# Redesigning an antibody Fv against exodeoxyribonuclease VII small subunit

The target was the exodeoxyribonuclease VII small subunit from Allobaculum.

Target sequence (residues cited without a prefix): MVQKTTAIPAPLDAQGQPMSFQKAMKRLEEIVNQLNDPNLDLETALVLYKEGLQISQFCSQQLDQFQMEMNQLSAQANRGDVHEA

Starting Fv (heavy chain H: and light chain L:, each numbered sequentially): VH: EVQLVESGGALVQPGRSLRLSCAASGFTFDYYAMHWVRQAPGKGLEWVSGISGDGDSTGYADSVKGRFTISRDNAKNSLYLQVNSLRAEDTALYYCVKDRLPAGSILQPLNSLAYWGQGTLVTVSS VL: DIVMTQFPLSLPVTPGEPASISCRSSQSLLYRDVVDALDWYLQKPGQSPQLLIYLVSNRASGVPDRFSGSGSGTDFTLKISRVEAEDVGVYYCMQSLKPPTFGQGTRLEIK

Folding the sequences together gives this model.
């Protein structure tokens, strides 16, 4: 099975550790909620937007990778033989 | 209105332990990171520890690592600081502090210390 | 650790005159190429500290517009355009790029 390369590394938490996909999704939801604050200063909004963009790109890449793996498994199941993944 | 009420400070001998508490109200407690900041008598401010809204991430100043443990009980809207192996230099007024921004799962840079309690006094005397 | 250094440490001021407090960090506080992670706090006599200015130049709620902040990178300034008696206290800068650290404090007094 050949996999596409990913170009987007996992975002880092405040301690410098890579976020899991689930943590990244949770952080993205938090950022969206923070950005909805009507009293938010412009500088904080820009930082949150940049972080959110990075996380969104990572999460999108992870979902694409998962979809590719699911498509490969489906192709194997439908054939009854490996087409040599 | 945001309210933060600290308790548990006492006069103790070196080597002993205390548990400091902070009762929080007036905001969605589990949505915000919380901090402890201390001030020795006549001295400046020292950040001691922080904890994310869900309690998953913690941070400590080097001066207290290994001796202090921050925790929270979101069902009780309470923040705690377990202070062990107390030394004379830990004598200070300990403030409970609410972060300015929601940071539910992760401590993040830009932690502005928006709301402060009145503090609880820890005195460590031989 | 990011060391924060304030100058002056003591600042006697005549009411109605301007005041200026400097803060310098041991490394750049610029975060994500957008904002410097620098706050100012005021502790009035007998009170808890209060947030005065956040992210260099944003006044916290209820802070009069005679207070202003400026600077970037490693050098930051808090200015009071006309000092009033209620401005007496100790001013602290704080960085929040890393685990927070405070300057030593500047005691502002009326002479």
């Amino acid at each position: 099975m050949v996999q596409k390369t990913t170009a987007i590394p996992a975002p880092l938490d405040a301690q410098g550790q890579p976020m899991s996909f689930q943590k990244a999704m949770k952080r993205l939801e938090e950022i969206v909620n923070q950005l909805n604050d009507p009293n938010l200063d412009l500088e904080t909004a820009l930082v949150l937007y940049k972080e959110g963009l990075q996380i969104s790109q990572f999460c999108s890449q992870q979902l694409d990778q998962f979809q590719m793996e699911m498509n490969q498994l489906s192709a194997q199941a439908n054939r009854g033989d490996v087409h040599e993944a | 209105e945001v309210q933060l009420v600290e308790s548990g400070g006492a006069l103790v001998q070196p080597g002993r332990s205390l548990r400091l508490s902070c009762a929080a109200s007036g905001f969605t407690f589990d949505y915000y990171a919380m901090h402890w900041v201390r001030q020795a008598p006549g001295k400046g401010l020292e950040w001691v520890s922080g904890i994310s809204g869900d309690g998953d991430s913690t941070g400590y100043a080097d001066s207290v690592k290994g001796r202090f443990t921050i925790s929270r009980d979101n069902a009780k809207n309470s923040l705690y600081l377990q202070v062990n192996s107390l030394r004379a230099e830990d004598t200070a007024l300990y403030y409970c502090v609410k972060d300015r921004l929601p940071a539910g799962s992760i401590l993040q840079p830009l932690n502005s210390l928006a709301y402060w309690g009145q503090g609880t006094l820890v005195t460590v005397s031989s | 650790d990011i060391v924060m250094t304030q100058f002056p440490l003591s600042l006697p001021v005549t009411p109605g005159e301007p005041a200026s407090i400097s803060c310098r960090s041991s490394q750049s506080l610029l975060y994500r190429d957008v904002v410097d992670a620098l706050d100012w706090y005021l502790q009035k006599p007998g009170q808890s500290p209060q947030l005065l200015i956040y992210l260099v130049s944003n006044r916290a709620s209820g802070v009069p517009d005679r207070f202003s902040g400026s600077g970037s990178g490693t050098d930051f300034t808090l200015k009071i355009s006309r000092v009033e008696a209620e401005d007496v206290g100790v001013y602290y800068c704080m960085q929040s790029l890393k685990p927070p650290t405070f300057g030593q404090g500047t005691r502002l007094e009326i002479k």

All structures and outcomes described here came from computation, and no affinity was measured.

Round 1. L:R32H/L:V34K scored below the starting design, which remained the current lead. In CDR-L1, L:R32 had rested against E51 and hydrogen-bonded to Q54 and, through its backbone, to K50. L:V34 had nestled among E43, L46, V47 and K50. The variant could not be placed reliably on the target. A lysine may suit this partly hydrophobic, already lysine-bearing patch poorly, but the two changes were not separated.

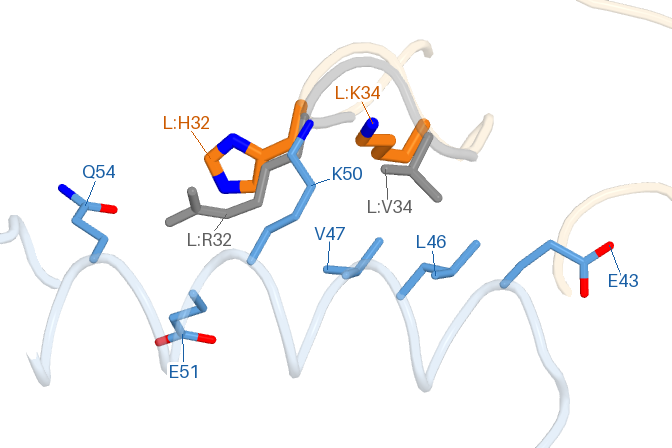
L:R32H/L:V34K laid onto the earlier pose near V47, K50 and E51, with old side chains gray, new ones orange and target residues blue. Only one of the repeated predictions is pictured each time, with dashes for its possible hydrogen bonds; the description keeps to bonds found in a majority of the models.

Round 2. H:S105Y/H:Q108Y, in CDR-H3, scored far above the starting design and became the current lead. H:S105 had touched K26 and hydrogen-bonded to E30. The tyrosine gave up that bonding but spread across K23, K26 and E30, while H:Y108 settled against A14, which the glutamine had only grazed. Nearby, H:D54 gained a salt bridge to K23, and the backbone hydrogen bond of H:P102 moved from Q34 to R27. Aromatic rings can cover the aliphatic stems of charged side chains, which may explain part of the pair's advantage.

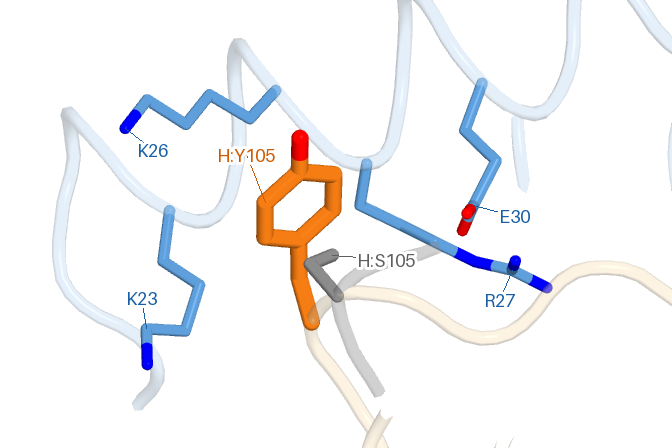
H:S105Y beside K23, K26, R27 and E30.

Round 3. H:S57T left predicted binding essentially unchanged and was not kept. This CDR-H2 serine had brushed D13, whereas threonine, with its extra methyl group, leaned on A14. Meanwhile H:I106 lost contact with M19, so a small gain may have been offset by a small loss.

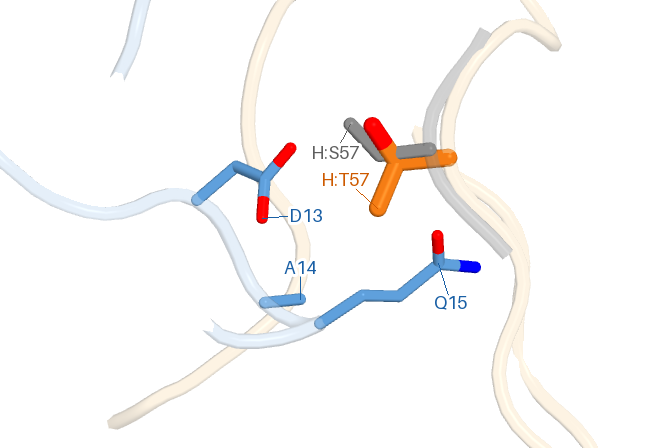
H:S57T near D13, A14 and Q15.

Round 4. H:I106V/H:L107P was disfavored by the calculation, and the current lead stood. H:I106 had lain against M19 and R27, but valine only skimmed A14 and Q15. Position H:107 had little contact with A14 as either residue. H:P102 and H:D54 reverted to their original partners, Q34 and K26. Proline restricts the backbone and lacks an amide hydrogen, so it may have reshaped the loop, although its effect was not isolated.

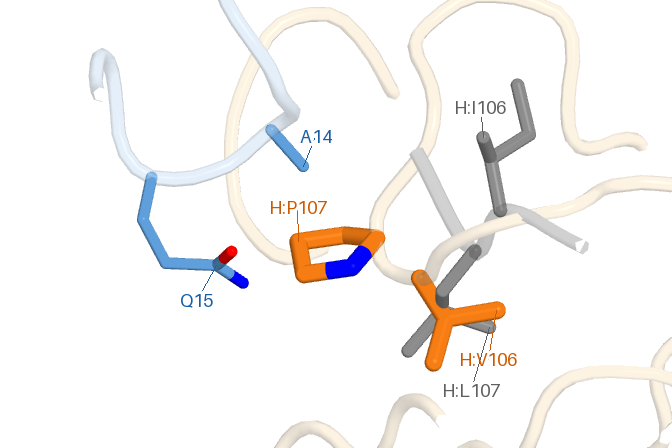
H:I106V/H:L107P near A14 and Q15, with the old binder laid onto the new pose.

Round 5. With H:I106A, predicted binding was stronger, and the variant became the current lead. Alanine surrendered the isoleucine's contacts with M19 and R27 and made only a glancing approach to D13. However, H:Y108 now lay against M19 and R27. Removing the branched side chain probably let the aromatic ring take over that surface. A residue that makes contacts can still stand in the way of a better-suited neighbor.

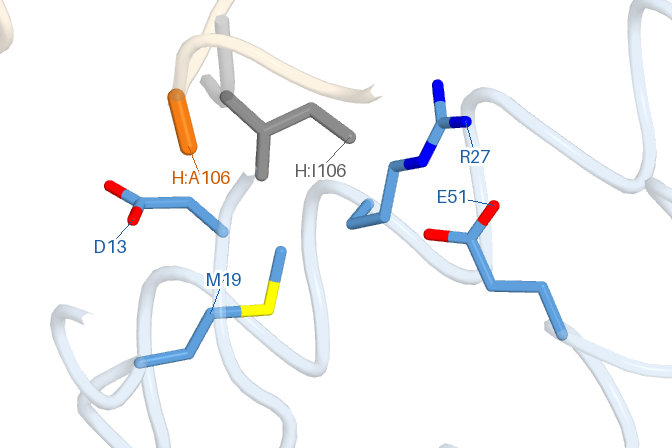
H:I106A with D13, M19, R27 and E51.

Round 6. L:Y54A/L:L55Y scored far below the current lead and was discarded. The framework residue L:Y54 had both rested on D41 and hydrogen-bonded to it, while L:L55 in CDR-L2 had touched E43. The calculation found no dependable arrangement for the variant. Alanine cannot reproduce the tyrosine's hydrogen bond, and a ring at L:55 might crowd E43, so either change could have been responsible.

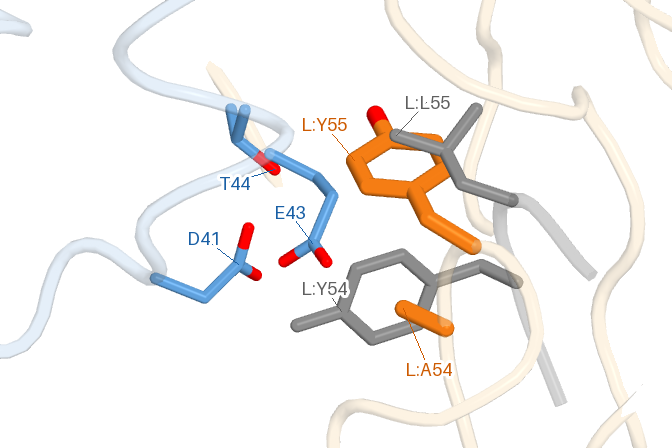
L:Y54A/L:L55Y near D41, E43 and T44.

Round 7. H:Y105Q/H:A106R made predicted binding much weaker, leaving the current lead in place. H:Y105 had covered K26 and E30 and formed a backbone hydrogen bond to K23. Glutamine touched K23, K26 and R27 but lost that bond and the E30 contact. H:R106 reached much farther than alanine, meeting L12, D13 and M19, bonding to the L12 backbone and forming a salt bridge with E51. H:P109 lost contact with A14. The arginine's new interactions evidently did not make up for what the pair gave away.

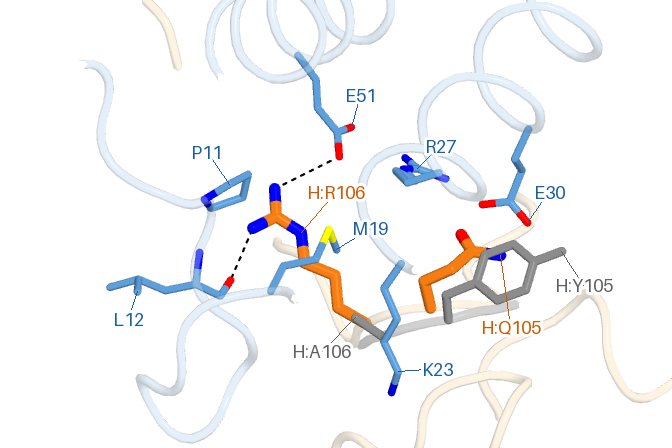
H:Y105Q/H:A106R among L12, M19, K23, R27, E30 and E51.

Round 8. The calculation strongly disfavored H:Y105Q/H:Y108Q/L:V34N, and none of its changes was retained. Polar amides replaced the ring over K26 and E30, the ring over M19 and R27, and the valine against L46 and K50. The position of the resulting Fv was uncertain. Removing so much nonpolar surface at once was a plausible cause, though no single site could be blamed.

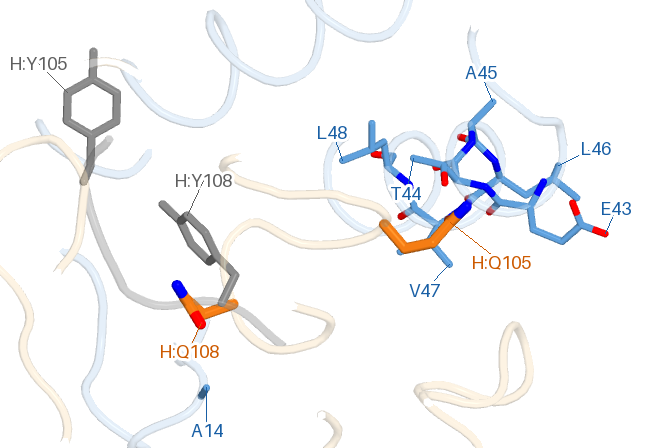
H:Y105Q/H:Y108Q laid onto the earlier pose, with A14 and target residues E43 to L48.

Round 9. H:Y31G/H:Y105R/H:L107V also fell far below the current lead and was dropped. H:Y31 in CDR-H1 had been only marginally in contact with E30, whereas H:Y105 had covered K26 and E30, and H:L107 had shared a backbone-to-backbone hydrogen bond with A14. No trustworthy model of the complex emerged. Arginine would bring positive charge close to K23, K26 and R27, and the β-branched valine might have disturbed the backbone pairing.

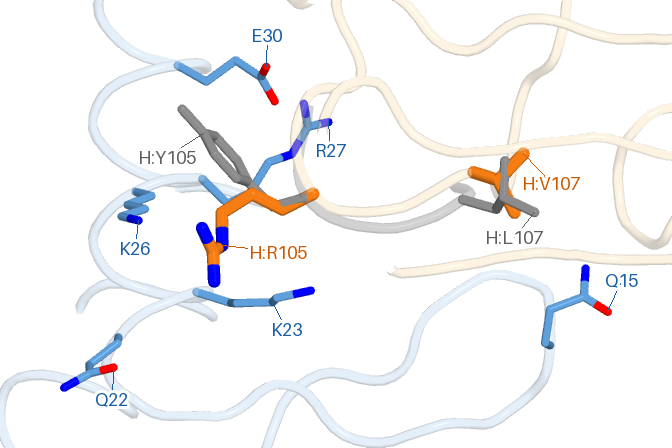
H:Y105R/H:L107V laid onto the earlier pose near Q15, K23, K26, R27 and E30.

Round 10. For H:Y105F/L:V35I, predicted binding was far weaker, and the current lead was kept. Both changes were conservative, removing a hydroxyl from the ring over K26 and E30 and enlarging the CDR-L1 valine that touched E43 and V47. Even so, the variant could not be positioned with confidence. The old contacts did not explain this, since the tyrosine's hydrogen bond to K23 used its backbone. The hydroxyl may have suited the charged surroundings, or isoleucine may have been too large.

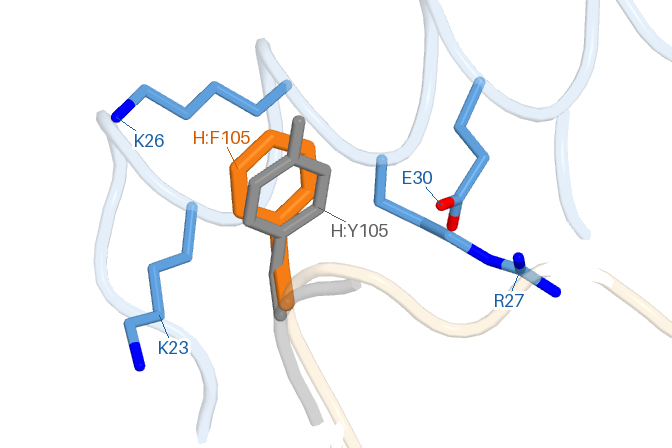
H:Y105F laid onto the earlier pose beside K23, K26, R27 and E30.

Round 11. L:R32L/L:Y54H scored above the current lead and replaced it. Leucine preserved the arginine's contacts with K50 and E51, including the backbone hydrogen bond to K50, and lost the bond to Q54. Histidine, like the tyrosine before it, lay against D41 and hydrogen-bonded to it. Elsewhere, L:L55 gained contact with T44 and H:P109 with D13. Removing a positive charge beside K50, or fitting a smaller ring against D41, may have allowed closer seating.

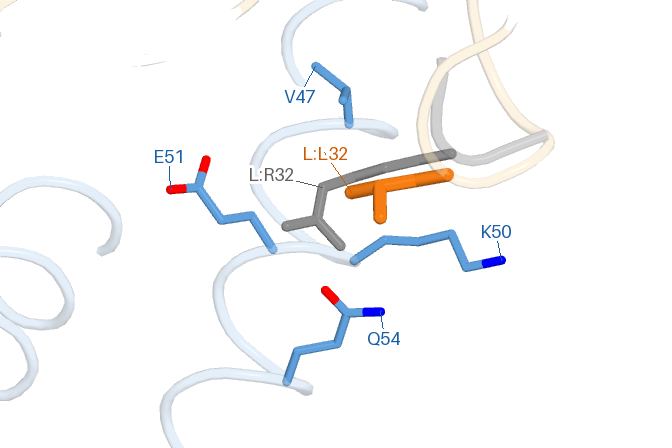
L:R32L beside V47, K50, E51 and Q54.

Round 12. H:Y105E/H:L110V/L:V34T was heavily disfavored by the calculation and was set aside. Glutamate left the tyrosine's site on K26 and E30 and instead bonded to the A14 backbone, suggesting a substantial rearrangement. H:V110 scarcely reached V47, which the leucine had touched. L:T34 kept the valine's contact with L46 and made a hydrogen bond to K50. Although an acid might seem a natural partner for K23 and K26, H:E105 formed no salt bridge with either.

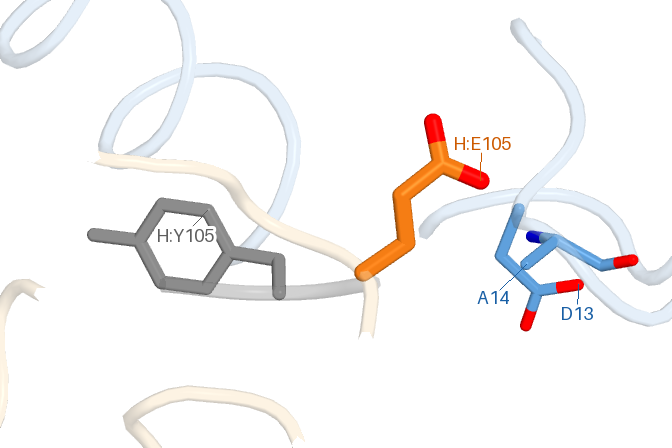
H:Y105E near D13 and A14, with the old binder laid onto the new pose.

Round 13. H:P102G/H:G104Y scored well below the current lead, which was retained. H:P102 had rested on E30 and Q34 while its backbone bonded to R27, but glycine offered only a backbone bond to Q34. H:Y104 kept the glycine's backbone bond to E30 without adding a ring contact. H:A103 gained a backbone bond to E30, and H:D54 and H:D56 lost their salt bridges to K23. Proline's rigidity and glycine's freedom to turn may both have helped shape this stretch of CDR-H3.

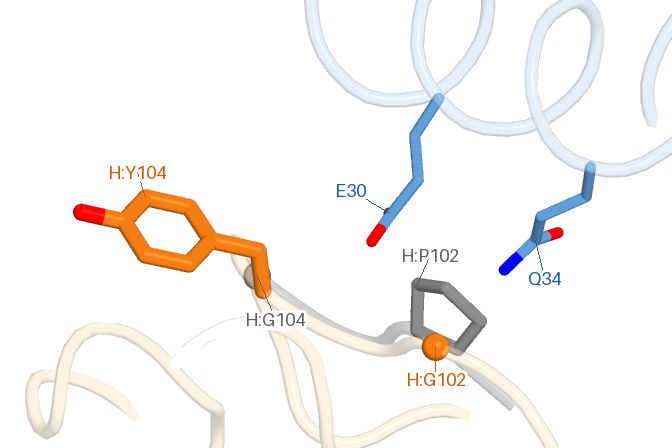
H:P102G/H:G104Y beside E30 and Q34.

Round 14. H:Y31K/L:V34G gave much weaker predicted binding and was not carried forward. Neither new residue held a consistent contact with the target. H:Y31 had only brushed E30, but L:V34 had fitted against L46 and K50, making its removal the more obvious loss. The salt bridges to K23 and the bond from H:P102 to R27 also disappeared. New contacts, including a hydrogen bond from L:Y31 to E51, apparently did not compensate.

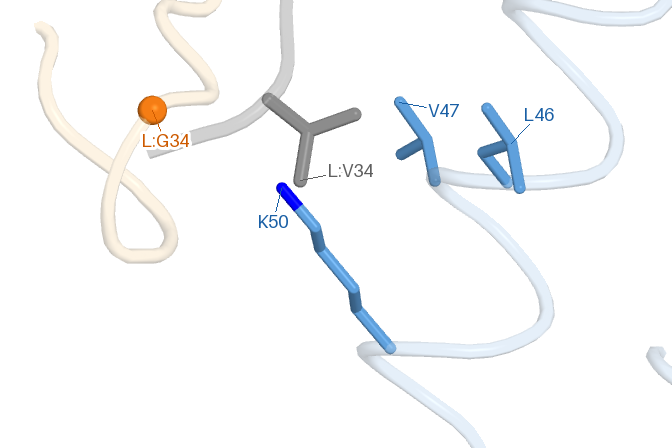
L:V34G near L46, V47 and K50.

Round 15. L:N58S/L:L97I scored about level with the current lead and did not displace it. In CDR-L2, the asparagine had simply rested against D41, whereas serine hydrogen-bonded to both D41 and E43. In CDR-L3, isoleucine lost the leucine's faint contact with A14, and H:P109 also drew away from D13. A hydroxyl is a reasonable partner for carboxylates, but the new bonds brought no net gain in this combination.

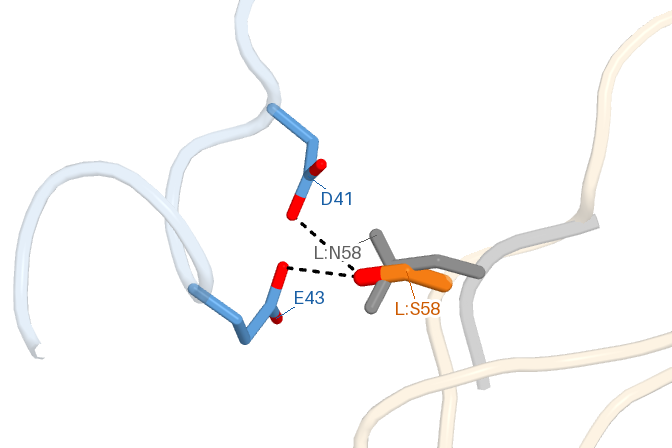
L:N58S beside D41 and E43.

Round 16. H:A106Q/H:L110G/L:N58S was favored by the calculation and became the current lead. Where alanine had hardly reached D13, glutamine lay among D13, M19 and K23 and hydrogen-bonded to D13 and the Q17 backbone. H:G110 relinquished the leucine's contact with V47. L:S58 again bonded to D41 and E43, now joined by bonds from L:H54 to T44 and from L:S57 to E43. The salt bridges to K23 and the backbone bond from L:L32 to K50 were lost. The slender, neutral glutamine seemed well matched to the target loop, but no variant isolated its contribution.

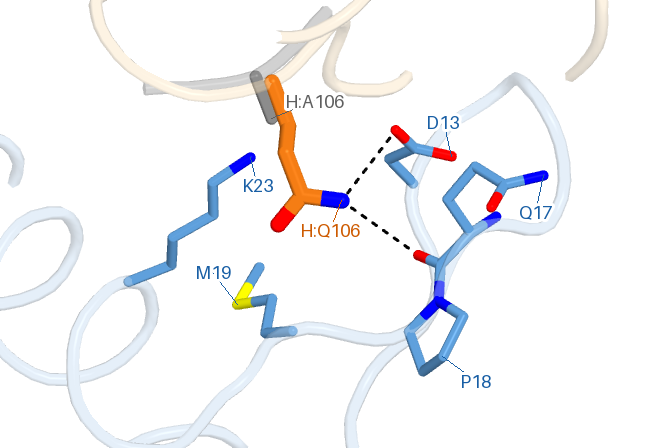
H:A106Q among D13, Q17, P18, M19 and K23.

Round 17. Predicted binding dropped sharply with H:S57N/H:L107I/H:P109D, so the current lead stayed. H:N57 hydrogen-bonded to D13, whereas serine had merely skimmed K23. H:I107 preserved the backbone pairing with A14, but its side chain met A14 instead of Q15. H:P109 had lain against D13 and A14, while aspartate kept only a slight contact with A14. H:Q106 lost its bond to D13, and H:Y105 its backbone bond to K23. An acid placed near D13 may have been repelled, or asparagine may have competed with H:Q106 for that residue.

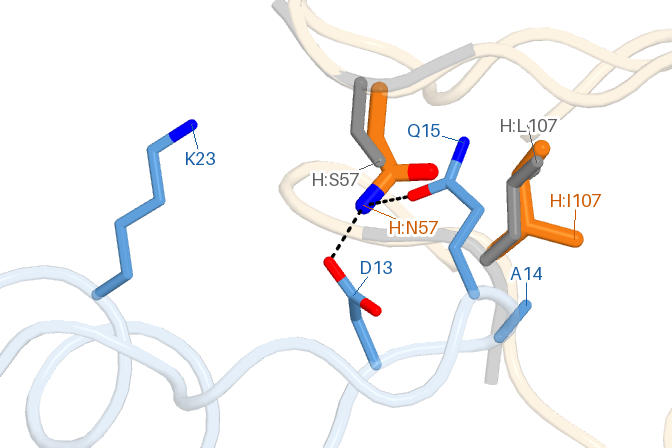
H:S57N/H:L107I near D13, A14, Q15 and K23.

Round 18. H:Y105R scored far below the current lead and was rejected. The tyrosine had again been covering K26 and E30, with its backbone bonded to K23, and the arginine variant had no reliable placement on the target. Because this change was made alone, it showed that H:105 itself mattered to the prediction. Glutamine, glutamate and phenylalanine had also fared badly there, though always alongside other changes. The site seemed to suit tyrosine's particular combination of a flat ring and an uncharged polar tip.

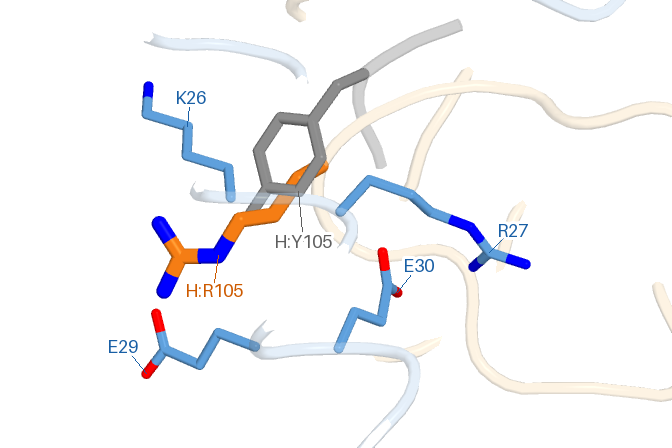
H:Y105R near K26, R27, E29 and E30.

The best design overall was the one from round 16. It scored far above the starting Fv, had a confidently predicted interface, and differed from the start by H:S105Y/H:I106Q/H:Q108Y/H:L110G/L:R32L/L:Y54H/L:N58S.

Final sequence: VH: EVQLVESGGALVQPGRSLRLSCAASGFTFDYYAMHWVRQAPGKGLEWVSGISGDGDSTGYADSVKGRFTISRDNAKNSLYLQVNSLRAEDTALYYCVKDRLPAGYQLYPGNSLAYWGQGTLVTVSS VL: DIVMTQFPLSLPVTPGEPASISCRSSQSLLYLDVVDALDWYLQKPGQSPQLLIHLVSSRASGVPDRFSGSGSGTDFTLKISRVEAEDVGVYYCMQSLKPPTFGQGTRLEIK

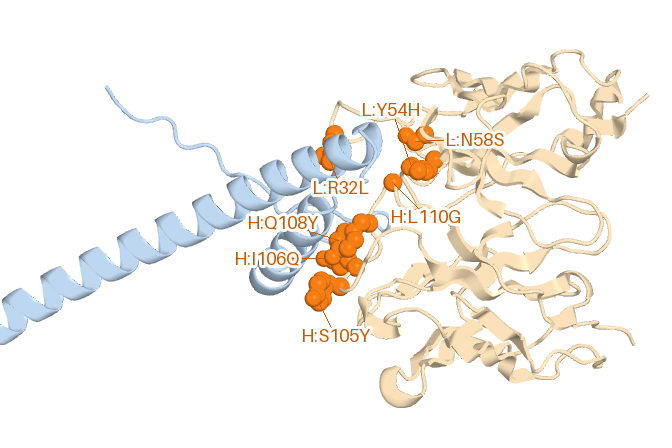
The final complex, with the target pale blue, the binder pale orange and side chains that differ from the start as orange spheres.

Against this target, the predictions favored a CDR-H3 that spanned the helix from K23 to Q34 and the loop from D13 to M19. Tyrosine at H:105 over K26 and E30 was the clearest preference, accompanied by tyrosine at H:108 against M19 and R27. At H:106, alanine was preferred to isoleucine, and the best design used a glutamine that bonded to the target loop. H:P102, H:G104 and H:L107 supplied backbone hydrogen bonds, and H:P109 lay against D13 and A14.

Around D41, E43 and T44, the favored design presented hydrogen-bond donors, namely H:R100, L:H54, L:S57 and L:S58, with the arginine also forming a salt bridge to D41. Along V47, K50 and E51, it presented nonpolar surface from L:Y31, L:L32, L:V34 and L:V35.

The predictions argued against replacing H:Y105 and, on the less direct evidence of combined changes, against removing the CDR-H3 prolines, putting a polar residue or glycine at L:34, or shortening L:54 to alanine. The salt bridges to K23 and the leucine at H:110 were dispensable in the best design, and added hydrogen bonds or salt bridges did not by themselves ensure stronger predicted binding.